User: Which surface does this nanobody cover on UPF0125 protein FCL42_09190, from Gammaproteobacteria?

Target sequence: MFKLDVVYALPDSATVIAVEAQEGDTIEQLVERSGIVQRHPEIDPKQNKVGIFSRQVKWDYQIQKGDRIEIYRPLIADPKEVRKRRAEQAKDKRS

Starting nanobody: QVQLVESVGGLVQPGDSLRLSCAASGPRFRLYSFAWFRQVPGKEREFVSHISWDGRTRYADSVEGRFTISRDSAKRTVYLQMNTLAPEDTAAYYCAAVLFGVPNMDEPEYYDSWGQGTLVTVSS

Computed backbone of the complex, before any changes:
């Protein structure tokens, strides 16, 4: 048994919850055990990607000692945000 | 949210080295992952390197072995050491940041904070 962190960032908040784990536990089991879904009910295996130190894995990935579970928010597909990103790319011509 | 400012780049000769720095202001520096991207006019931003919030590093194949990313929490600064520079490395270099990590380091849309960019020119 060992502890590992489950982390989730939104634009205006960051949540870190430690959970008790053992080798062979899946990310899905640990995310549920951590209680992070109660705090962030939008978290859903069909909507959110997960990973270990910026390496995407499946929700049924079996964790190992030393892992840290990262829950990633979906990409923004809002047209307003797409225009903002394009404007930022265009200003690169000035430098 | 963190604000990022890159150091002044430069004009160098092939084979030279150059070190870029990225000063990060704002809270919780240690919780951010950082990346360097570069862009040649008319092309999409290209991934260069990533350093996770725990210090693990990744590099694009084109720079691996020549470039080194690092971070210094005391100075709240991320570095890119660029060795053995070639004309193909000429670009505007940008630092970027995101809380915790990203599922795909190559995708600029995952990074929430960006510097204004700094020009590195390697003469031919």
């Amino acid at each position: 048994m060992f502890k590992l962190d489950v982390v989730y960032a939104l634009p205006d908040s960051a949540t870190v919850i430690a959970v008790e784990a053992q080798e062979g536990d899946t990310i899905e089991q640990l995310v549920e055990r951590s209680g992070i879904v109660q705090r962030h009910p939008e978290i859903d295996p069909k909507q959110n990607k997960v990973g270990i130190f910026s390496r995407q894995v499946k929700w049924d990935y079996q964790i190992q000692k030393g892992d840290r579970i990262e829950i990633y928010r979906p990409l923004i597909a809002d047209p307003k945000e797409v225009r903002k990103r394009r404007a930022e790319q265009a200003k690169d011509k000035r430098s | 949210q963190v604000q990022l400012v890159e150091s002044v780049g430069g004009l160098v000769q092939p084979g030279d080295s150059l070190r870029l720095s990225c000063a990060a202001s704002g809270p919780r520096f240690r919780l951010y992952s950082f990346a360097w991207f570069r862009q040649v006019p008319g092309k999409e931003r290209e991934f260069v390197s990533h350093i996770s919030w725990d210090g693990r590093t990744r590099y694009a194949d084109s720079v691996e072995g020549r470039f080194t990313i690092s971070r210094d929490s005391a100075k709240r600064t991320v570095y890119l050491q660029m060795n053995t520079l070639a004309p193909e490395d000429t670009a505007a270099y940008y630092c970027a940041a995101v809380l915790f990590g990203v599922p795909n380091m190559d995708e600029p849309e995952y990074y929430d904070s960006w510097g204004q960019g700094t020009l590195v020119t390697v003469s031919s």

Model: It covers a largely hydrophobic patch of target strands, including Val7, Tyr8, Ala9, Ala14 and Val16, and loops bearing Phe53, Ser54 and Arg73. All structures and binding outcomes here are computed predictions, with nothing measured experimentally. Numbering is sequential along each chain, without an antibody scheme. Each candidate is compared with the parent, the best design so far.

User: What happens with Asp112 to Glu, in the binder's CDR3?

Model: It is predicted to be strongly deleterious. Asp112 forms a salt bridge with target Arg73, whereas the candidate has no reliable placement. Glutamate keeps the charge, so its extra length may be the problem.

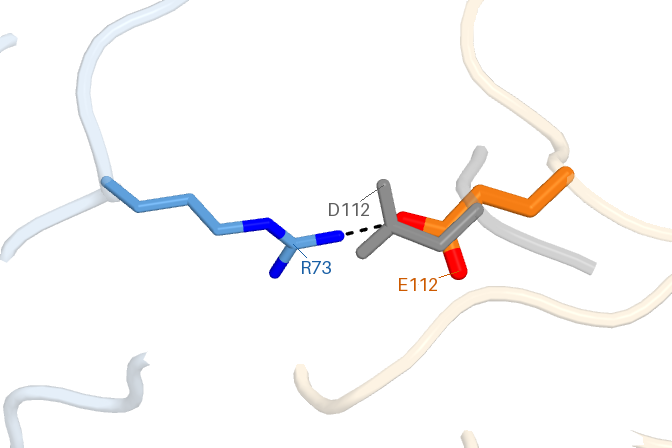
Asp112 to Glu beside target Arg73, with the old side chain gray, the new one orange and target residues blue. The close-ups each come from a single predicted structure, whose polar contacts are dashed; some don't hold up in repeat predictions, and the text doesn't count them.

User: And Phe100 to Trp, in the same loop?

Model: This is expected to hurt badly. Phe100 rests against the five hydrophobic patch residues, and with tryptophan the binding mode becomes uncertain. The larger ring probably fits that surface poorly.

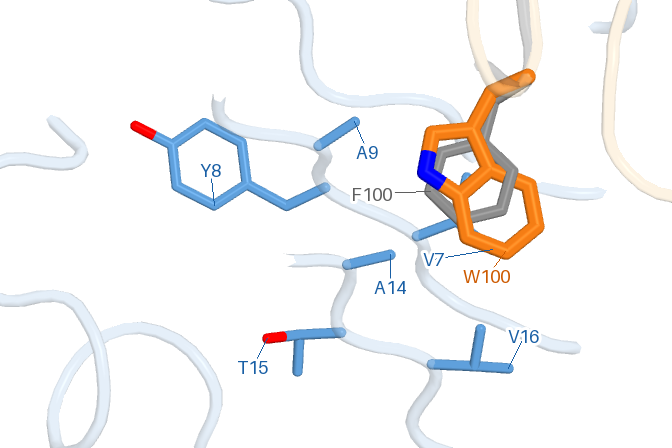
Phe100 to Trp, overlaid on the parent's pose, near target Val7, Tyr8, Ala9, Ala14 and Val16.

User: What about Pro103 to Asn, further along CDR3?

Model: The candidate is a far poorer predicted binder. Pro103 nestles against target Lys49, Gln56 and Tyr72; asparagine yields no dependable complex. Losing the ring may cost both packing and loop rigidity.

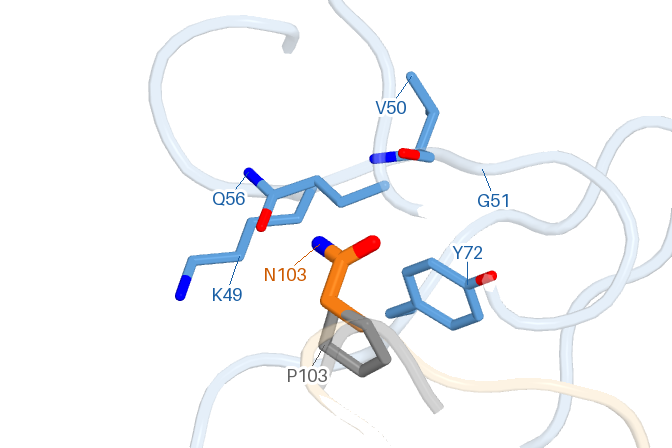
Pro103 to Asn, overlaid on the parent's pose, near target Lys49, Gln56 and Tyr72.

User: In CDR2, how do His50 to Asn and Asp54 to Thr fare together?

Model: They are expected to reduce affinity sharply. His50 hydrogen-bonds to target Ser54, and Asp54 lies against target Phe53. The candidate cannot be placed with confidence, perhaps because its hold on that loop is disturbed, but neither edit can be blamed alone.

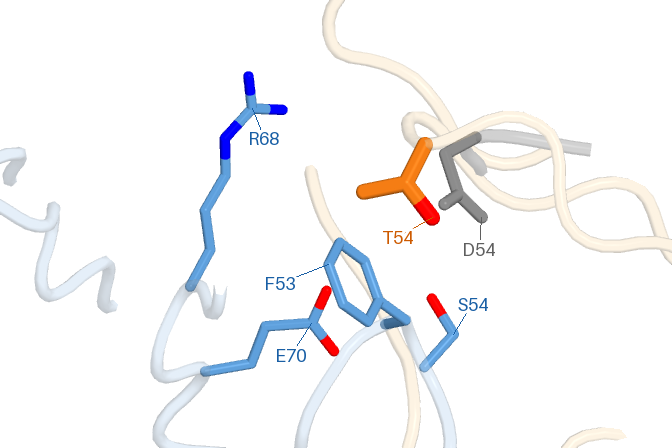
Asp54 to Thr, with target Phe53, Ser54, Arg68 and Glu70.

User: Back in CDR3, what of Phe100 to Leu with Gly101 to Trp?

Model: The pair is predicted to be highly deleterious. Gly101 only grazes target Ser54, Glu70 and Tyr72, and the new contacts are uncertain. Tryptophan may crowd that spot, leucine may cover the hydrophobic patch less fully than phenylalanine, or both.

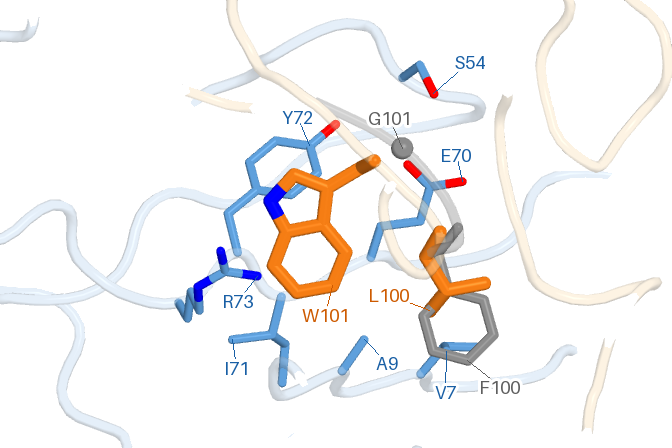
Phe100 to Leu and Gly101 to Trp, near target Val7, Ala9, Ser54, Glu70 and Tyr72.

User: How does Pro103 to Ile do?

Model: It is expected to hurt greatly. Proline's packing against target Lys49, Gln56 and Tyr72 gives way to an unresolved interface, suggesting that hydrophobicity alone cannot replace the ring.

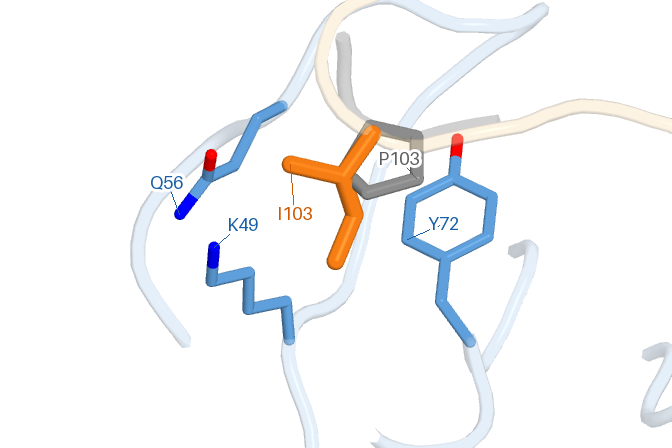
Pro103 to Ile, overlaid on the parent's pose, near target Lys49, Gln56 and Tyr72.

User: And Tyr110 to Asp, in CDR3?

Model: That gives a poorer predicted binder. Tyr110 hydrogen-bonds to target Lys49 and leans on target Leu75. No trustworthy pose emerges with aspartate, which could complement lysine's charge but is probably too short and polar to cover the leucine.

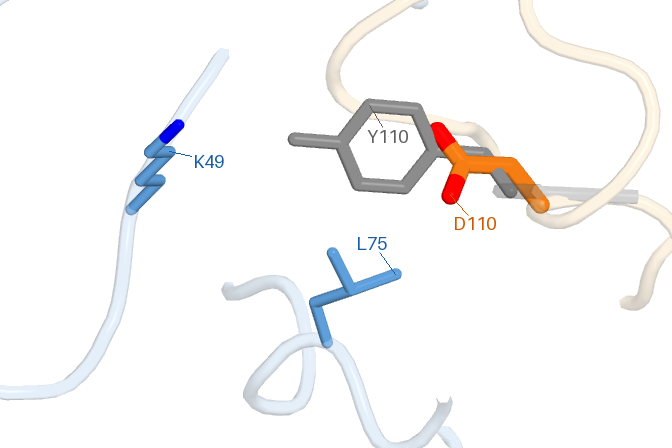
Tyr110 to Asp, with target Lys49 and Leu75.

User: What does Val102 to Gly do in CDR3?

Model: Predicted affinity falls steeply. Val102 hydrogen-bonds through its backbone to target Ser54, while the candidate lacks a settled pose. Glycine has the same backbone groups, but may leave the loop too flexible.

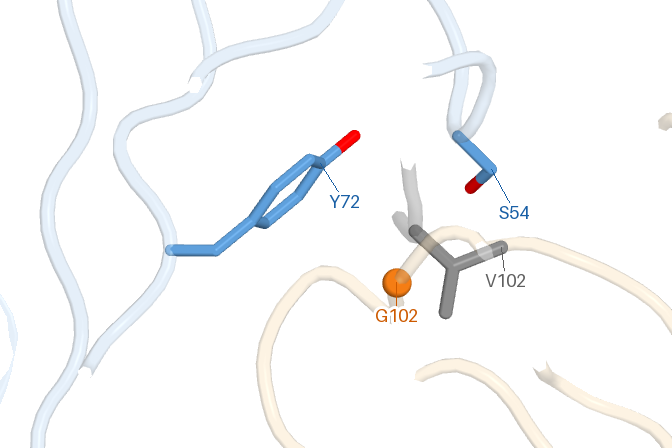
Val102 to Gly, with target Ser54 and Tyr72.

User: And its neighbour, Gly101 to Ala?

Model: This is predicted to be deleterious. Glycine skims target Ser54, Glu70 and Tyr72, and adding just a methyl group leaves the docking uncertain. Space may be tight, or the loop may need backbone angles that favor glycine.

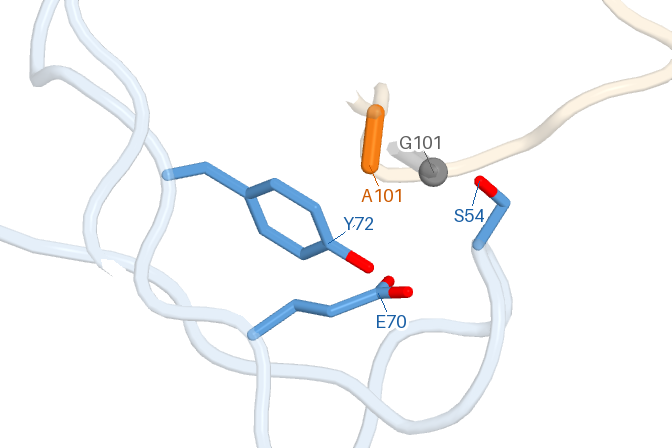
Gly101 to Ala, with target Ser54, Glu70 and Tyr72.

User: What about Pro103 to Trp?

Model: It makes a much poorer predicted binder. No convincing arrangement replaces proline's contacts with target Lys49, Gln56 and Tyr72. Polar, branched and aromatic replacements all fare badly, which points to proline's compact, constrained shape.

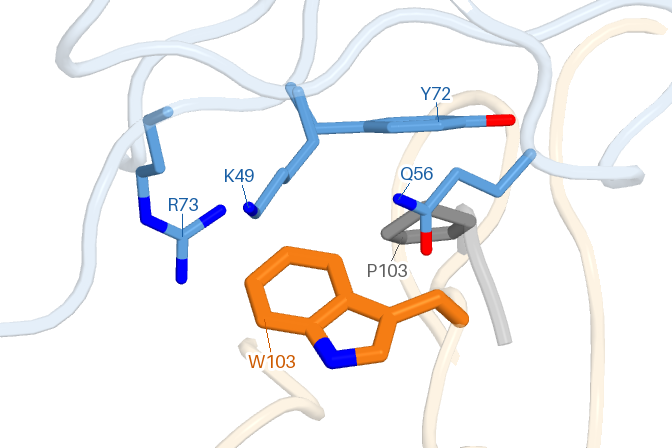
Pro103 to Trp, with target Lys49, Gln56, Tyr72 and Arg73.

User: How about Val98 to Ile with Asn104 to Ser, both in CDR3?

Model: Together they are expected to help, and this candidate becomes the parent. Neither original residue touches the target consistently. Ile98 now brushes target Arg73, while Ser104 still makes no lasting contact. These contacts do little to explain the gain, and neither edit can be credited separately.

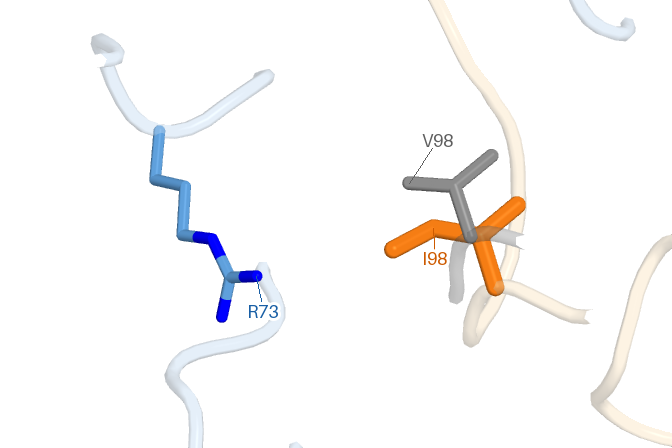
Val98 to Ile, beside target Arg73.

User: What follows from Arg56 to Gln in CDR2 with Leu99 to Ala in CDR3?

Model: The pair is expected to reduce affinity. In the parent, Arg56 lies against target Phe53, and Leu99 against target Ala9 and Ala14. Gln56 hardly reaches the phenylalanine, and Ala99 keeps only a faint touch on target Ala9. Lost packing at either site could be responsible.

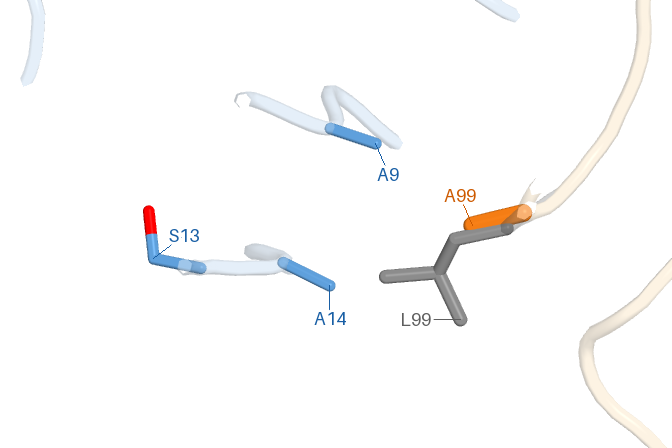
Leu99 to Ala, with target Ala9, Ser13 and Ala14.

User: And Trp53 to Ser, in CDR2?

Model: It is predicted to be beneficial and is carried forward. Trp53 contacts target Val7 and Arg68 and hydrogen-bonds to target Glu70. Ser53 instead hydrogen-bonds to that arginine, as the backbone of binder Phe100 now does too, although binder Leu99 loses contact with target Ala14. The small hydroxyl side chain may give the arginine room to settle against both loops.

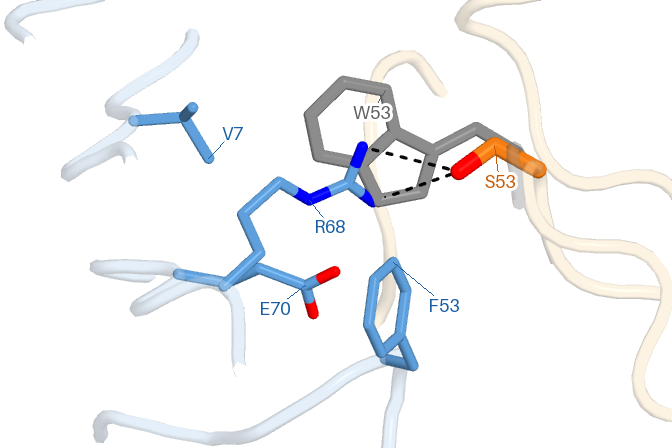
Trp53 to Ser, with target Val7, Phe53, Arg68 and Glu70.

User: What of Gly101 to Ile with Asp112 to Asn?

Model: They are expected to hurt severely. The candidate has no well-defined binding mode. Isoleucine adds bulk where glycine skims target Ser54, Glu70 and Tyr72, and asparagine lacks the charge for the salt bridge to target Arg73. Either could contribute.

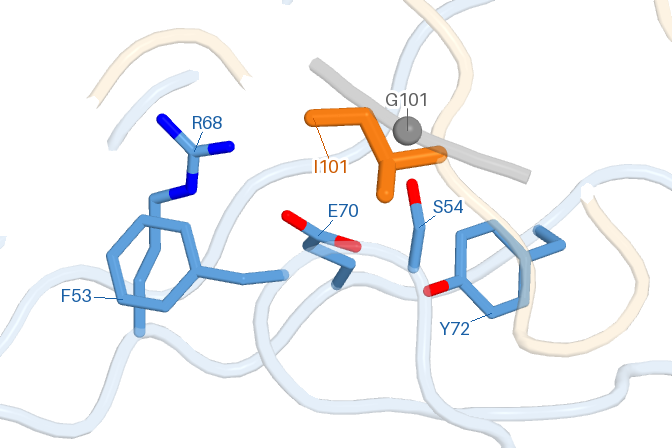
Gly101 to Ile, overlaid on the parent's pose, near target Ser54, Glu70 and Tyr72.

User: How does Ser52 to Pro fare in CDR2?

Model: It is expected to enhance affinity, so it joins the parent. Ser52 scarcely meets target Phe53, whereas Pro52 packs against it. Proline's nonpolar ring plausibly suits the aromatic surface and may also steady the loop.

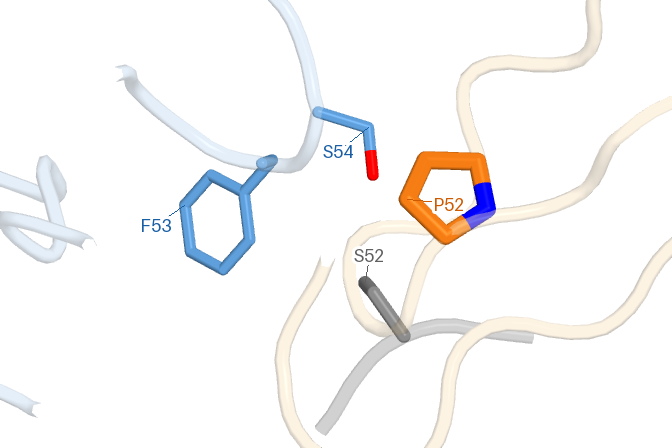
Ser52 to Pro, with target Phe53 and Ser54.

User: What does Val102 to Gly do in this parent?

Model: It is again predicted to be strongly deleterious. Here the backbone hydrogen bond to target Ser54 survives, so that contact does not explain the loss. Valine's side chain may help shape the loop.

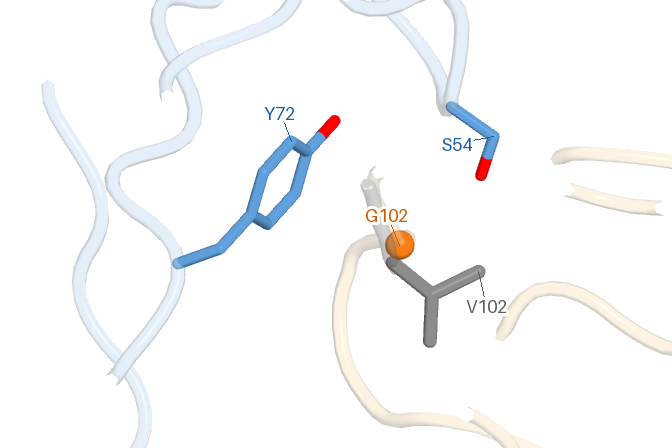
Val102 to Gly, beside target Ser54 and Tyr72.

User: And Gly101 to Tyr?

Model: The candidate is a far poorer predicted binder. Glycine's light contacts with target Ser54, Glu70 and Tyr72 give way to an uncertain complex. As with alanine, crowding or backbone strain seems likely.

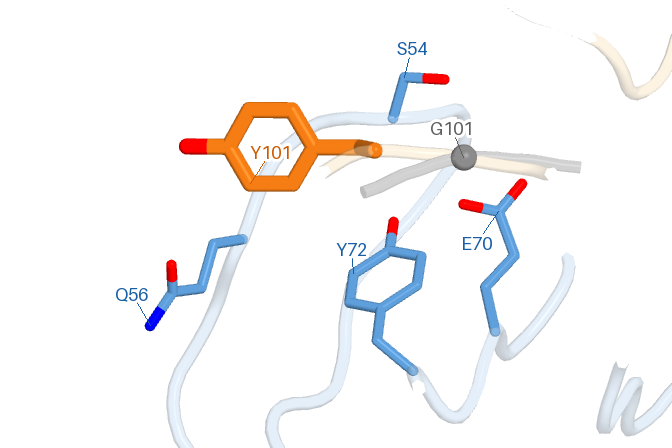
Gly101 to Tyr, with target Ser54, Gln56, Glu70 and Tyr72.

User: What about Phe100 to Tyr with Val102 to Ile?

Model: They are expected to reduce affinity greatly. Tyr100 still contacts target Val7, Val16 and Arg68, but loses phenylalanine's packing with target Tyr8, Ala9, Ala14 and Glu70, and the backbone bond to the arginine. Binder Leu99 also leaves target Ala9, while Ile102 retains the backbone bond to target Ser54. The added hydroxyl may suit the patch poorly, though neither edit is tested alone.

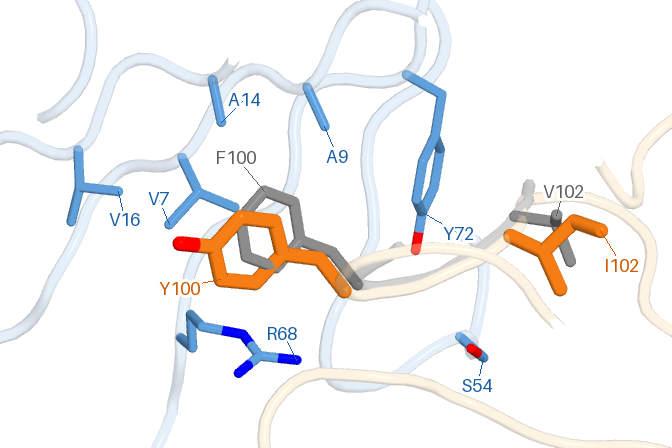
Phe100 to Tyr and Val102 to Ile, near target Val7, Ala9, Ala14, Val16, Ser54 and Arg68.

User: Which design is best overall?

Model: The one combining Ser52 to Pro, Trp53 to Ser, Val98 to Ile and Asn104 to Ser. It is a far better predicted binder than the start, with a confidently modelled interface.

Final sequence: QVQLVESVGGLVQPGDSLRLSCAASGPRFRLYSFAWFRQVPGKEREFVSHIPSDGRTRYADSVEGRFTISRDSAKRTVYLQMNTLAPEDTAAYYCAAILFGVPSMDEPEYYDSWGQGTLVTVSS

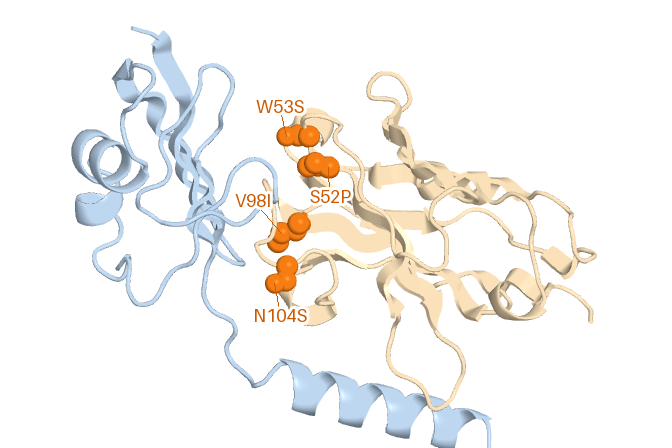
The whole final complex, with the target pale blue, the binder pale orange and side chains that differ from the start as orange spheres.

User: What does this target want from a binder?

Model: The predictions favor a closely fitted CDR3: Leu99 and Phe100 on the hydrophobic strands, no side chain at Gly101, Val102 with its backbone bonded to target Ser54, and compact Pro103 against target Tyr72. In CDR2, they favor Pro52 against target Phe53 and small, polar Ser53 beside target Arg68, with His50 still bonded to target Ser54.

Around that core, aromatic Tyr110 covers target Leu75, and short, acidic Asp112 pairs with target Arg73. The final model also has salt bridges from binder Glu44 and Glu107 to target Arg83, and from binder Glu109 to target Arg86, though no candidate tests them.

The predictions argue against replacing anything from Phe100 through Pro103, putting aspartate in place of Tyr110 or lengthening Asp112. At this core and its edge, even a chemically similar side chain can be expected to hurt.